# Shaping a nanobody against ZapA

The surface this nanobody covers on ZapA, a cell division protein from Clostridia, comprises the N-terminal stretch, neighbouring strands and a little helix. It mixes lysines and arginines with hydrophobic side chains. All structures and binding outcomes here are computed, and none comes from an experiment.

Target sequence: MAMADKKERSKARIEILGQEYVLKGTEPPEYLEMIGRFVAHRTEQVTKNYPFYNPTKVAVLVSLQLADELHKLKEDYEKIVEELRVLDKIHKIG

Starting nanobody: QVQLQESGGGLVQAGGSLRLSCAASGNTSRISVMGWYRQAPGKERELVASIYRGGGTDYADSVKGRFTISRDNAKNTVYLQMNSLKPEDTAVYYCAAQRKQPPLELVPEDDDDFYWGQGTQVTVSS

Backbone model:
């Protein structure tokens, strides 16, 4: 918003599929490193399970797996929120 | 990876006008805000005016009503029209640009979020 807030974002050096990247973000460097390690681990697992995939295909599959997990986690979250809303409604009535 | 070049400074008598220009070059597509700072001798650099990609503007209280910031998107150039100049406006004026700062992105080794020009002198004589 204001140009007076001159602050560089956090940086982390990460390695995925044998390639090094510089990751910038608004979270602390430790978080960026954690995200990088998580993705690196997943790409290693996919490479192990699909040894004929090129790196692009490995990255695409990891992306799809994470999207699937995110969607399922969102569904689980919404179930929990609805259960809490029902319980809260019962509490206020009783 | 962004270069900023100021122009338009000079010597002017009190009550006069000057127009500063700042041309941005390089990887300018991600610049979200451009603006002007000034630094008088012995003082801290202060924000004078800023303009956002969407057209919104901000001004320091000391220049409101006298200075106008504007942008030519086609030329990646920002202007500062300075009217009713006072000796207190004497300073080196620096163009600045701020890149979009998404929560997470891959960047080159030497990436910067904020860029400065080299400055242009404005001197207002009484």
């Amino acid at each position: 918003m204001a140009m007076a807030d001159k602050k560089e974002r956090s940086k982390a050096r990460i390695e995925i599929l044998g390639q090094e990247y510089v990751l910038k973000g608004t979270e602390p460097p430790e978080y960026l490193e954690m995200i990088g390690r998580f993705v690196a681990h997943r790409t290693e697992q996919v490479t192990k399970n699909y040894p004929f995939y090129n790196p692009t295909k490995v990255a695409v599959l990891v992306s799809l797996q994470l999207a699937d997990e995110l969607h399922k986690l969102k569904e689980d979250y919404e179930k929990i929120v609805e259960e809490l809303r029902v319980l809260d409604k019962i509490h206020k009535i009783g | 990876q962004v270069q900023l070049q100021e122009s338009g400074g000079g010597l002017v008598q009190a009550g006069g006008s000057l127009r500063l220009s700042c041309a941005a070059s390089g990887n300018t597509s991600r610049i979200s805000v451009m603006g002007w700072y000034r630094q008088a001798p012995g003082k801290e650099r202060e924000l004078v005016a800023s303009i956002y990609r969407g057209g919104g503007t901000d001004y320091a209280d000391s220049v409101k009503g006298r200075f106008t910031i504007s942008r030519d998107n086609a030329k990646n150039t920002v202007y500062l029209q300075m009217n009713s100049l006072k000796p207190e406006d004497t300073a080196v004026y620096y163009c600045a640009a701020q890149r979009k700062q998404p929560p997470l992105e891959l960047v080159p080794e030497d990436d910067d979020d904020f860029y400065w020009g080299q400055g242009t002198q404005v001197t207002v004589s009484s």

Residues are numbered sequentially along each chain, with no antibody numbering scheme. Every mutation lies in the nanobody's CDR3 loop, and each step is compared with the working design, the best so far.

## Step 1: A96E+Q98R

Problem: What does adding a pair of opposite charges do?

Solution: Predicted binding is stronger. A96 only grazes target M3, whereas E96 forms a salt bridge with target K6. Q98 lightly touches the target's N-terminus, and R98 sits near the like charge of K6. The framework contacts shift too: binder Y37 now hydrogen-bonds to K6, binder R45 and W116 meet M3, and binder Y52 leaves target M1. The new hold on K6 plausibly outweighs the repulsion. Both mutations enter the working design.

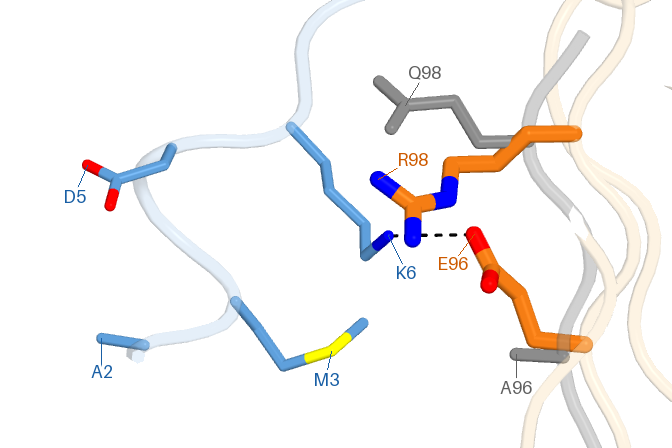
A96E and Q98R near target M3, D5 and K6, with old side chains gray, new ones orange and target residues blue. Dashes in these pictures mark polar contacts in a single prediction; the text follows the consensus of the predictions, so the two can differ.

## Step 2: R98L+D112Y

Problem: How does the design respond to replacing these charges with neutral side chains?

Solution: The score is essentially unchanged. R98 and D112 lie near like charges, target K6 and E8 respectively. L98 makes no lasting contact, while Y112 rests against E8. Relieving these apparent repulsions brings no net gain, so the working design stays.

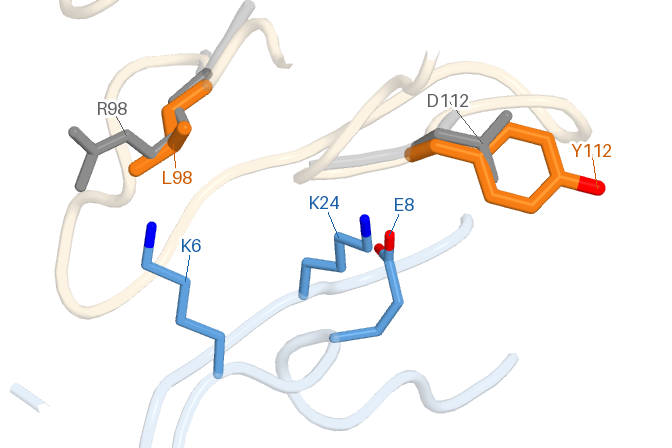
R98L and D112Y with target K6, E8 and K24.

## Step 3: P102G+D113N

Problem: What follows from a more flexible backbone and an amide in place of an acid?

Solution: The modelled interaction gets much weaker. G102 keeps the backbone hydrogen bond to target R9. D113, however, forms salt bridges with target R9 and K24 and hydrogen-bonds to E8 and R9, while N113 merely brushes R9. Binder E96 also loses its salt bridge. Losing the D113 network is the likelier cause, though glycine may loosen the loop.

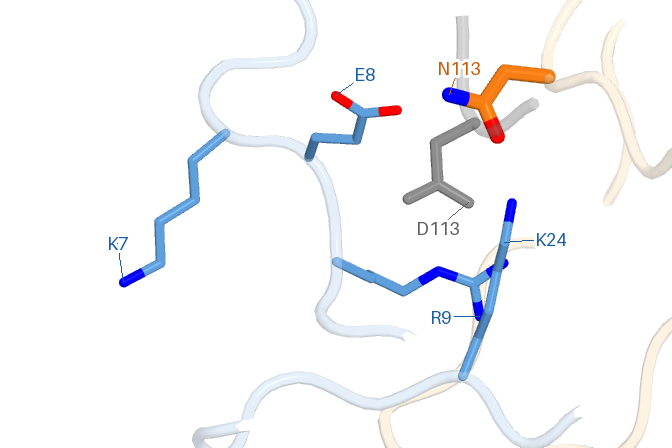
D113N beside target E8, R9 and K24.

## Step 4: V107M+E109Y

Problem: How do larger side chains fare here?

Solution: This variant is far inferior by the score. M107 retains valine's backbone pairing with target V22 but loses the side-chain packing there. Y109 trades a salt bridge with target R13 for a hydrogen bond, and binder D111 loses its bridge to target K24. Poorer strand packing and lost charge pairing may both contribute.

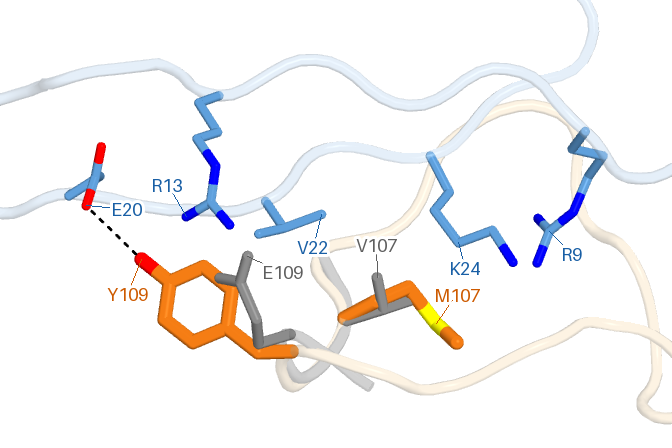
V107M and E109Y with target R13, V22 and K24.

## Step 5: Q101R+F114R

Problem: What is the effect of introducing arginine at both sites?

Solution: The calculation disfavors the pair. Q101 lies against target R9, and R101 adds hydrogen bonds to the backbone of target A4 and K7, despite nearing R9's charge. F114 covers target K6, K7 and E8, but R114 finds no stable partner, and the E96 bridge disappears. Losing the aromatic ring may cost more than the new bonds supply.

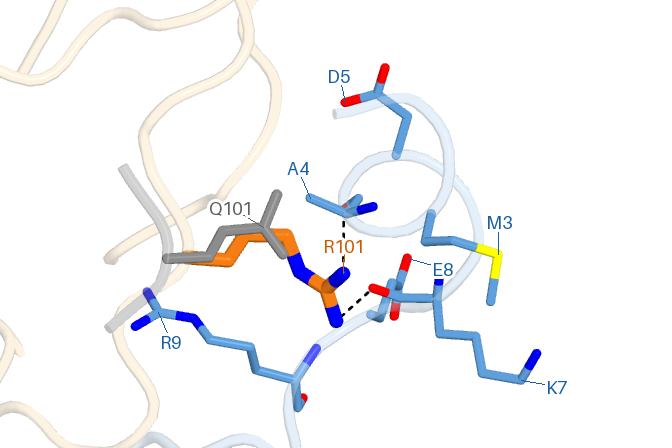
Q101R near target A4, K7, E8 and R9.

## Step 6: E109Q+D113N

Problem: What happens when both acids become amides?

Solution: Predicted binding is much weaker. Q109 keeps only a hydrogen bond to target R13, N113 scarcely reaches target R9 and K24, and the E96 bridge is lost again. Because the shapes hardly change, negative charge seems to be what these basic residues need.

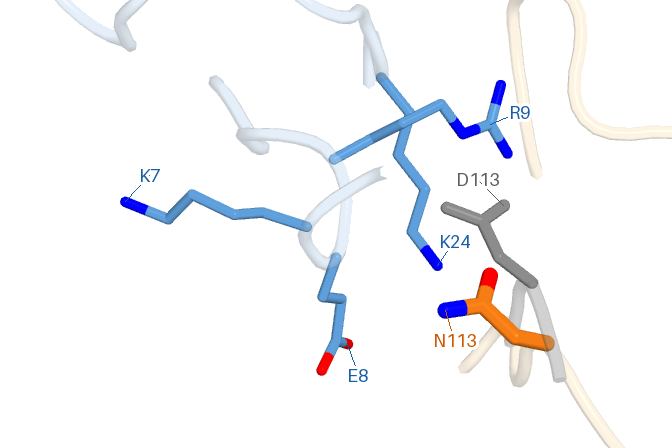
D113N with target R9, K24 and nearby residues.

## Step 7: E96D+F114W

Problem: How do a shorter acid and a larger ring compare?

Solution: This design is expected to be a weaker binder. D96 loses the salt bridge to target K6, presumably for lack of reach. W114 still touches K6 but gives up phenylalanine's contacts with target K7 and E8. Keeping the chemical class does not guarantee the fit.

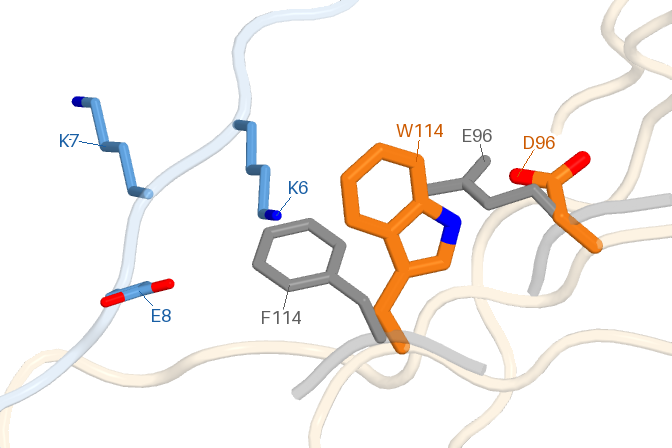
E96D and F114W beside target K6, K7 and E8.

## Step 8: P102G+D111I

Problem: What comes of pairing glycine with a branched hydrophobic residue?

Solution: The variant is inferior by the score. G102 again preserves the backbone bond to target R9. I111 loses aspartate's salt bridge and backbone bond to target K24, and binder Y37 loses its bond to target K6. These losses cannot be separated from any effect of glycine's flexibility.

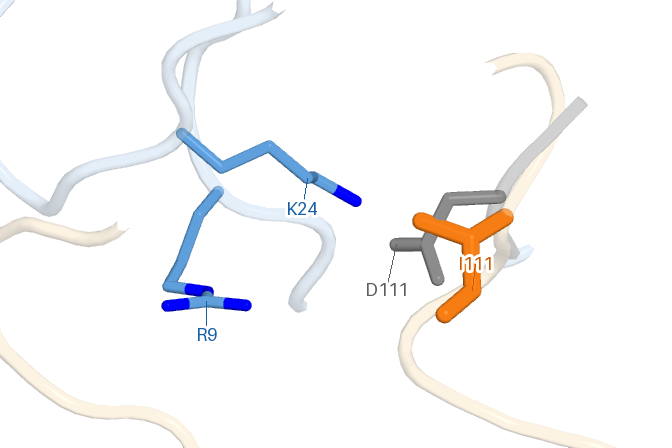
D111I near target R9 and K24.

## Step 9: R98F+E105W

Problem: How does the loop respond to aromatics at these charged positions?

Solution: The calculation strongly disfavors them and yields no reliable binding arrangement. In the working design, R98 is near target K6, while E105 bridges to target R9 and pairs with the K24 backbone. Since step 2 tolerates losing R98, suspicion falls on E105W, which cannot form that salt bridge.

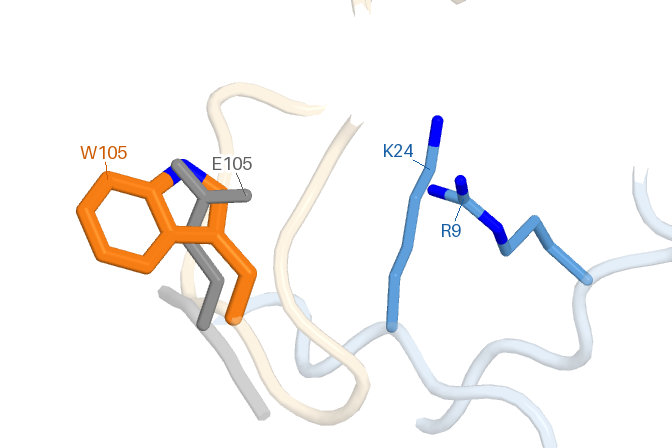
E105W with target R9 and K24.

## Step 10: E96A+P103L

Problem: What if alanine returns and leucine replaces a proline?

Solution: The modelled interaction gets weaker. L103 keeps the backbone pairing with target T26 and adds packing against it. A96 only skims target M3, and both the salt bridge and binder Y37's bond to target K6 vanish. Together with step 7, this suggests that glutamate suits position 96.

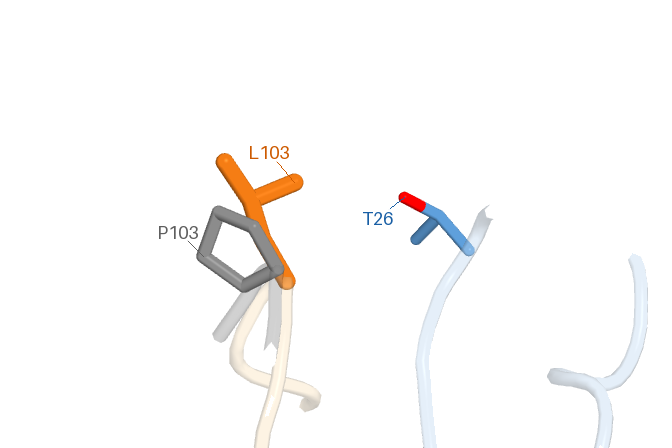
P103L beside target T26.

## Step 11: P102Q+L104V+E105D+D111E

Problem: What does resizing several side chains together do?

Solution: Predicted binding is far weaker, and the nanobody cannot be placed with confidence. In the working design, L104 nestles against target L23 and I35, P102 and E105 engage R9, and D111 engages K24. The shorter V104 and D105 may fall short of their partners, but no single cause can be assigned.

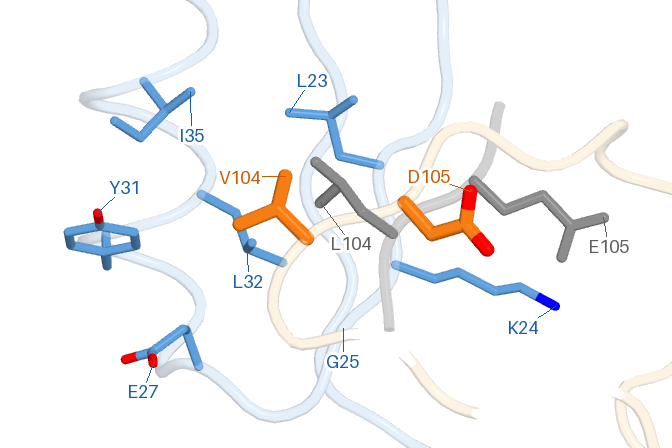
L104V and E105D near target L23, K24 and I35.

## Step 12: L106Q+D113R

Problem: How does a polar substitution combine with a charge reversal?

Solution: The result is far inferior by the score, with no trustworthy model of the complex. L106 normally lies on target Y21 and L23, a hydrophobic patch probably ill suited to glutamine. R113 would bring positive charge to where aspartate pairs with target R9 and K24.

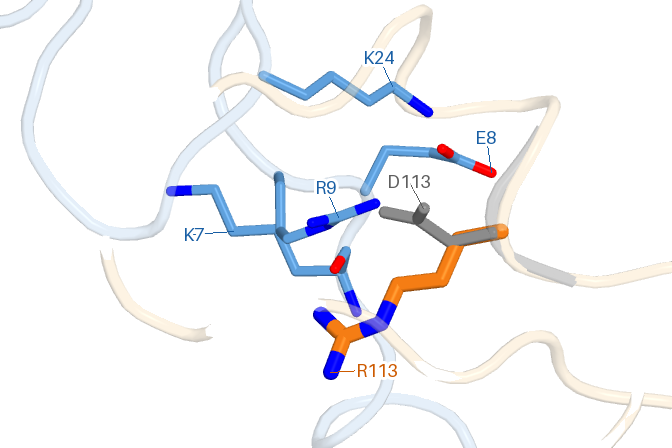
D113R, overlaid on the earlier design's pose, with target E8, R9 and K24.

## Step 13: P103M+L106M+D111E+D113N

Problem: What do methionines, a longer acid and an amide do together?

Solution: A much weaker binder is expected, and its placement is uncertain. The original residues contact target T26, the Y21 and L23 patch, K24 and R9. D113N has now appeared in several large declines, making it a suspect, although the other mutations may share responsibility.

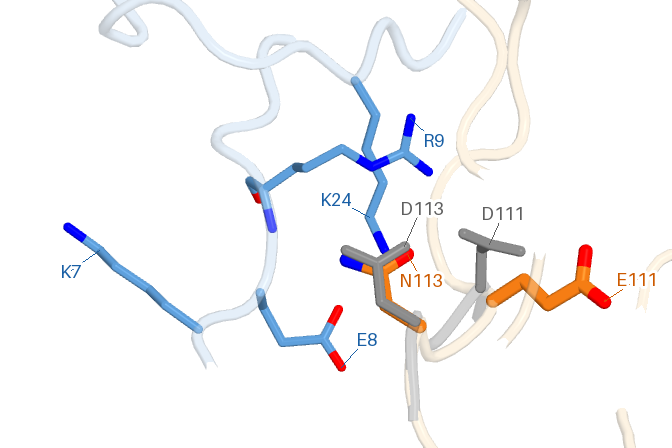
D111E and D113N, superimposed on the earlier design's pose, near target R9 and K24.

## Step 14: L106S+D111H

Problem: How do serine and histidine fare at these sites?

Solution: The modelled interaction gets far weaker, and no dependable pose emerges. Serine is probably too small and polar to cover target Y21 and L23 as leucine does. Histidine also lacks the negative charge that D111 offers target K24.

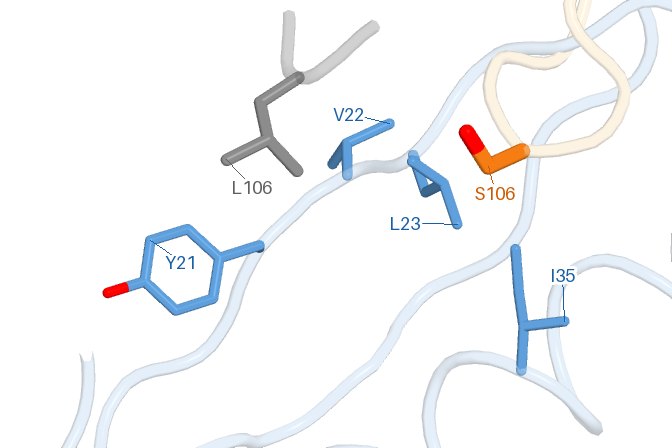
L106S, placed on the earlier design's pose, with target Y21, L23 and I35.

## Step 15: P102F+L104Y+D111N+D113S

Problem: What results from adding aromatics while removing acids?

Solution: The combination is heavily disfavored by the calculation, which settles on no clear binding mode. F102 replaces the proline beside target R9, and Y104 may crowd the leucine's site at target L23 and I35. N111 and S113 remove the charges facing target K24 and R9. Any of these could contribute.

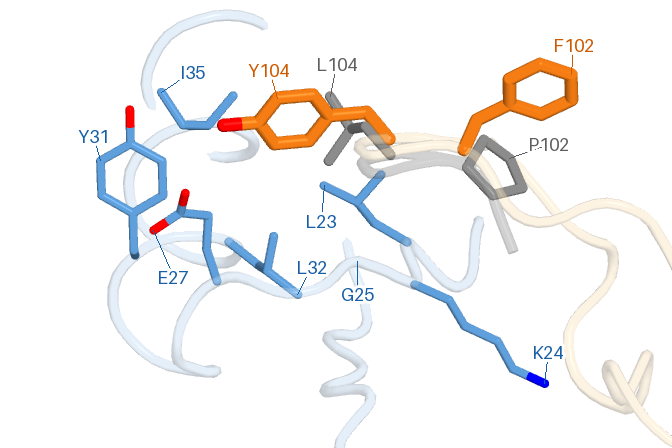
P102F and L104Y with target L23, K24, L32 and I35.

## Step 16: Q101Y+L106D

Problem: What do tyrosine and aspartate bring to these positions?

Solution: Predicted binding is much weaker, and the geometry of the complex is unresolved. Y101 replaces the glutamine against target R9, while D106 would put a charge on hydrophobic target Y21 and L23. An acid probably helps only where it meets a positive partner.

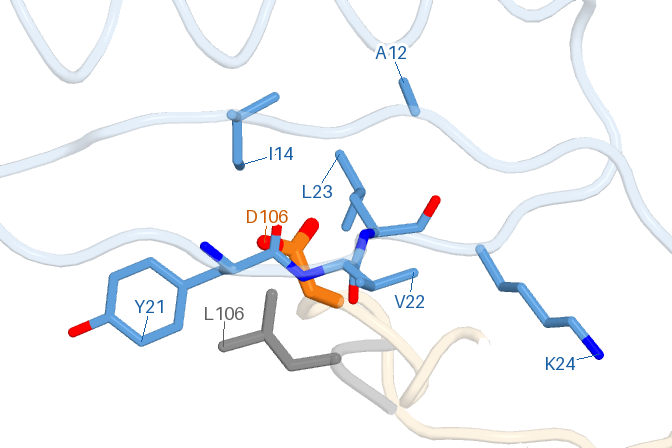
L106D, mapped onto the earlier design's pose, near target Y21, V22 and L23.

## Step 17: Q101E+E105W

Problem: Can one position gain an acid while another gives it up?

Solution: This variant is far inferior by the score and has no credible pose. Q101 and E105 both contact target R9 in the working design, yet E101 does not make up for the change at 105. As in step 9, the E105 salt bridge appears hard to replace.

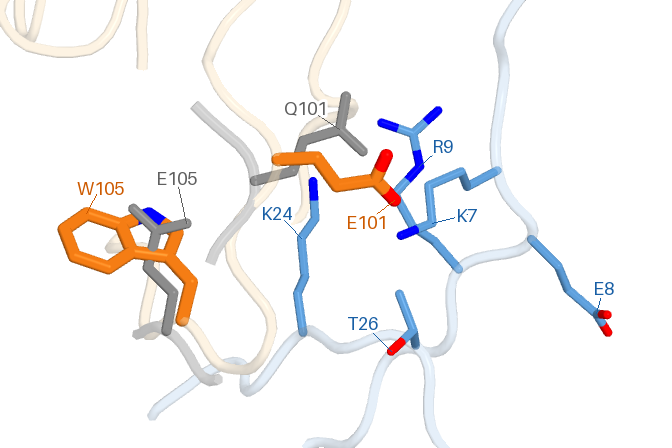
Q101E and E105W with target R9, K24 and T26.

## Step 18: R98I+K100L+D111T+F114R

Problem: What does redistributing the loop's charges do?

Solution: The modelled interaction gets weaker. I98 only grazes target K6, and L100, like the lysine before it, hardly meets target R9. T111 keeps the backbone bond to target K24 without the salt bridge. R114 touches only K6, which loses its bonds to binder E96 and Y37. This echoes step 5 and points toward F114R.

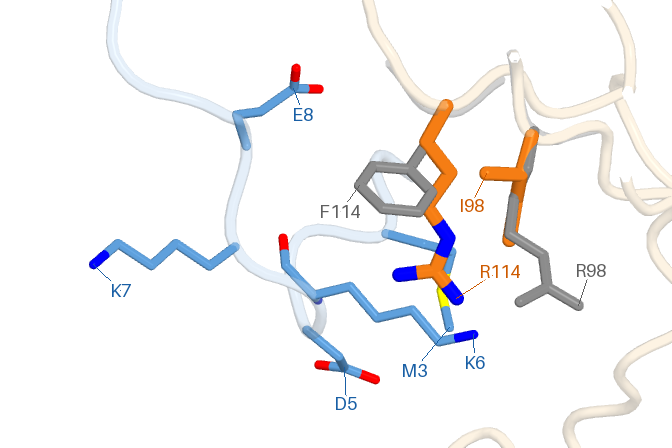
R98I and F114R near target K6, K7 and E8.

## Step 19: Q101R+P102L+D111T+D112A

Problem: How do arginine and leucine combine with the removal of adjacent acids?

Solution: The calculation favors this set. R101 still lies against target R9, despite their like charges, and adds a hydrogen bond to the target K7 backbone. L102 preserves the backbone bond to R9. T111 gives up its bonds to target K24, while A112 removes a like charge near target E8. The new bond and reduced repulsion may help, but the contacts do not fully explain the gain. All these mutations are carried forward.

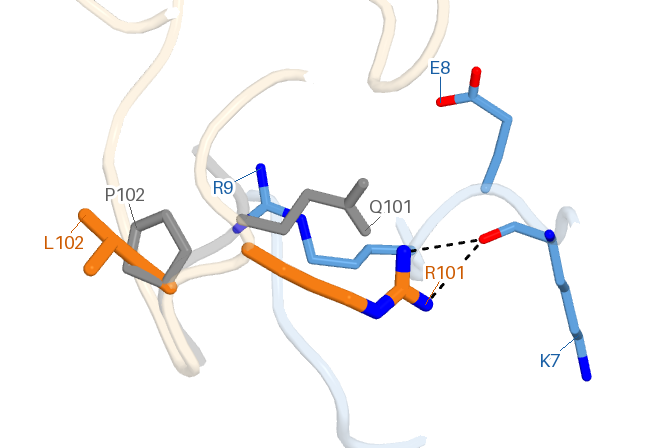
Q101R and P102L beside target K7, E8 and R9.

## The resulting design

The best design overall carries A96E+Q98R+Q101R+P102L+D111T+D112A. Its predicted binding is much stronger than the starting nanobody's, and its interface is modelled with moderate confidence.

Final sequence: QVQLQESGGGLVQAGGSLRLSCAASGNTSRISVMGWYRQAPGKERELVASIYRGGGTDYADSVKGRFTISRDNAKNTVYLQMNSLKPEDTAVYYCEARRKRLPLELVPEDTADFYWGQGTQVTVSS

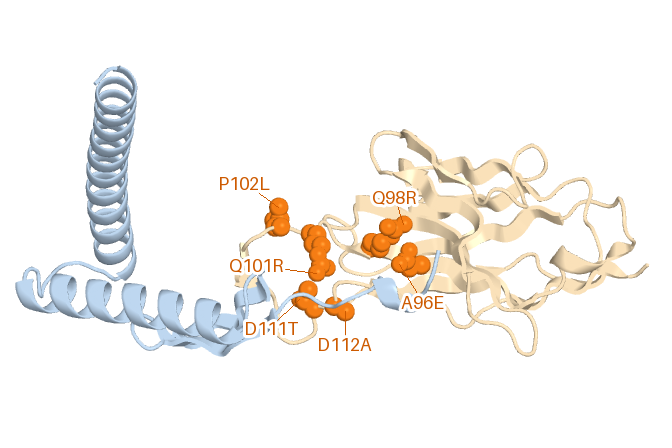
The whole final complex, with the target pale blue, the binder pale orange and side chains that differ from the start as orange spheres.

## What ZapA wants from a binder

The predictions favor acids placed against particular target charges: binder E96 at K6, E105 at R9, E109 at R13, and D113 between R9 and K24. They also favor binder L104 and L106 on the hydrophobic patch of target Y21, L23 and I35, with V107 paired along the strand at target V22. Binder F114 suits target K6 and K7, while framework Y37, R45 and W116 surround target M3.

Binder positions 98, 101, 102, 111 and 112 allow some variation, so not every salt bridge is needed, nor every like-charge contact costly. The calculations argue against shortening E96 or E105, neutralizing the key acids, resizing L104, making position 106 polar, or replacing F114 with arginine or tryptophan. Because mutations always come in groups, these preferences for individual positions remain inferences.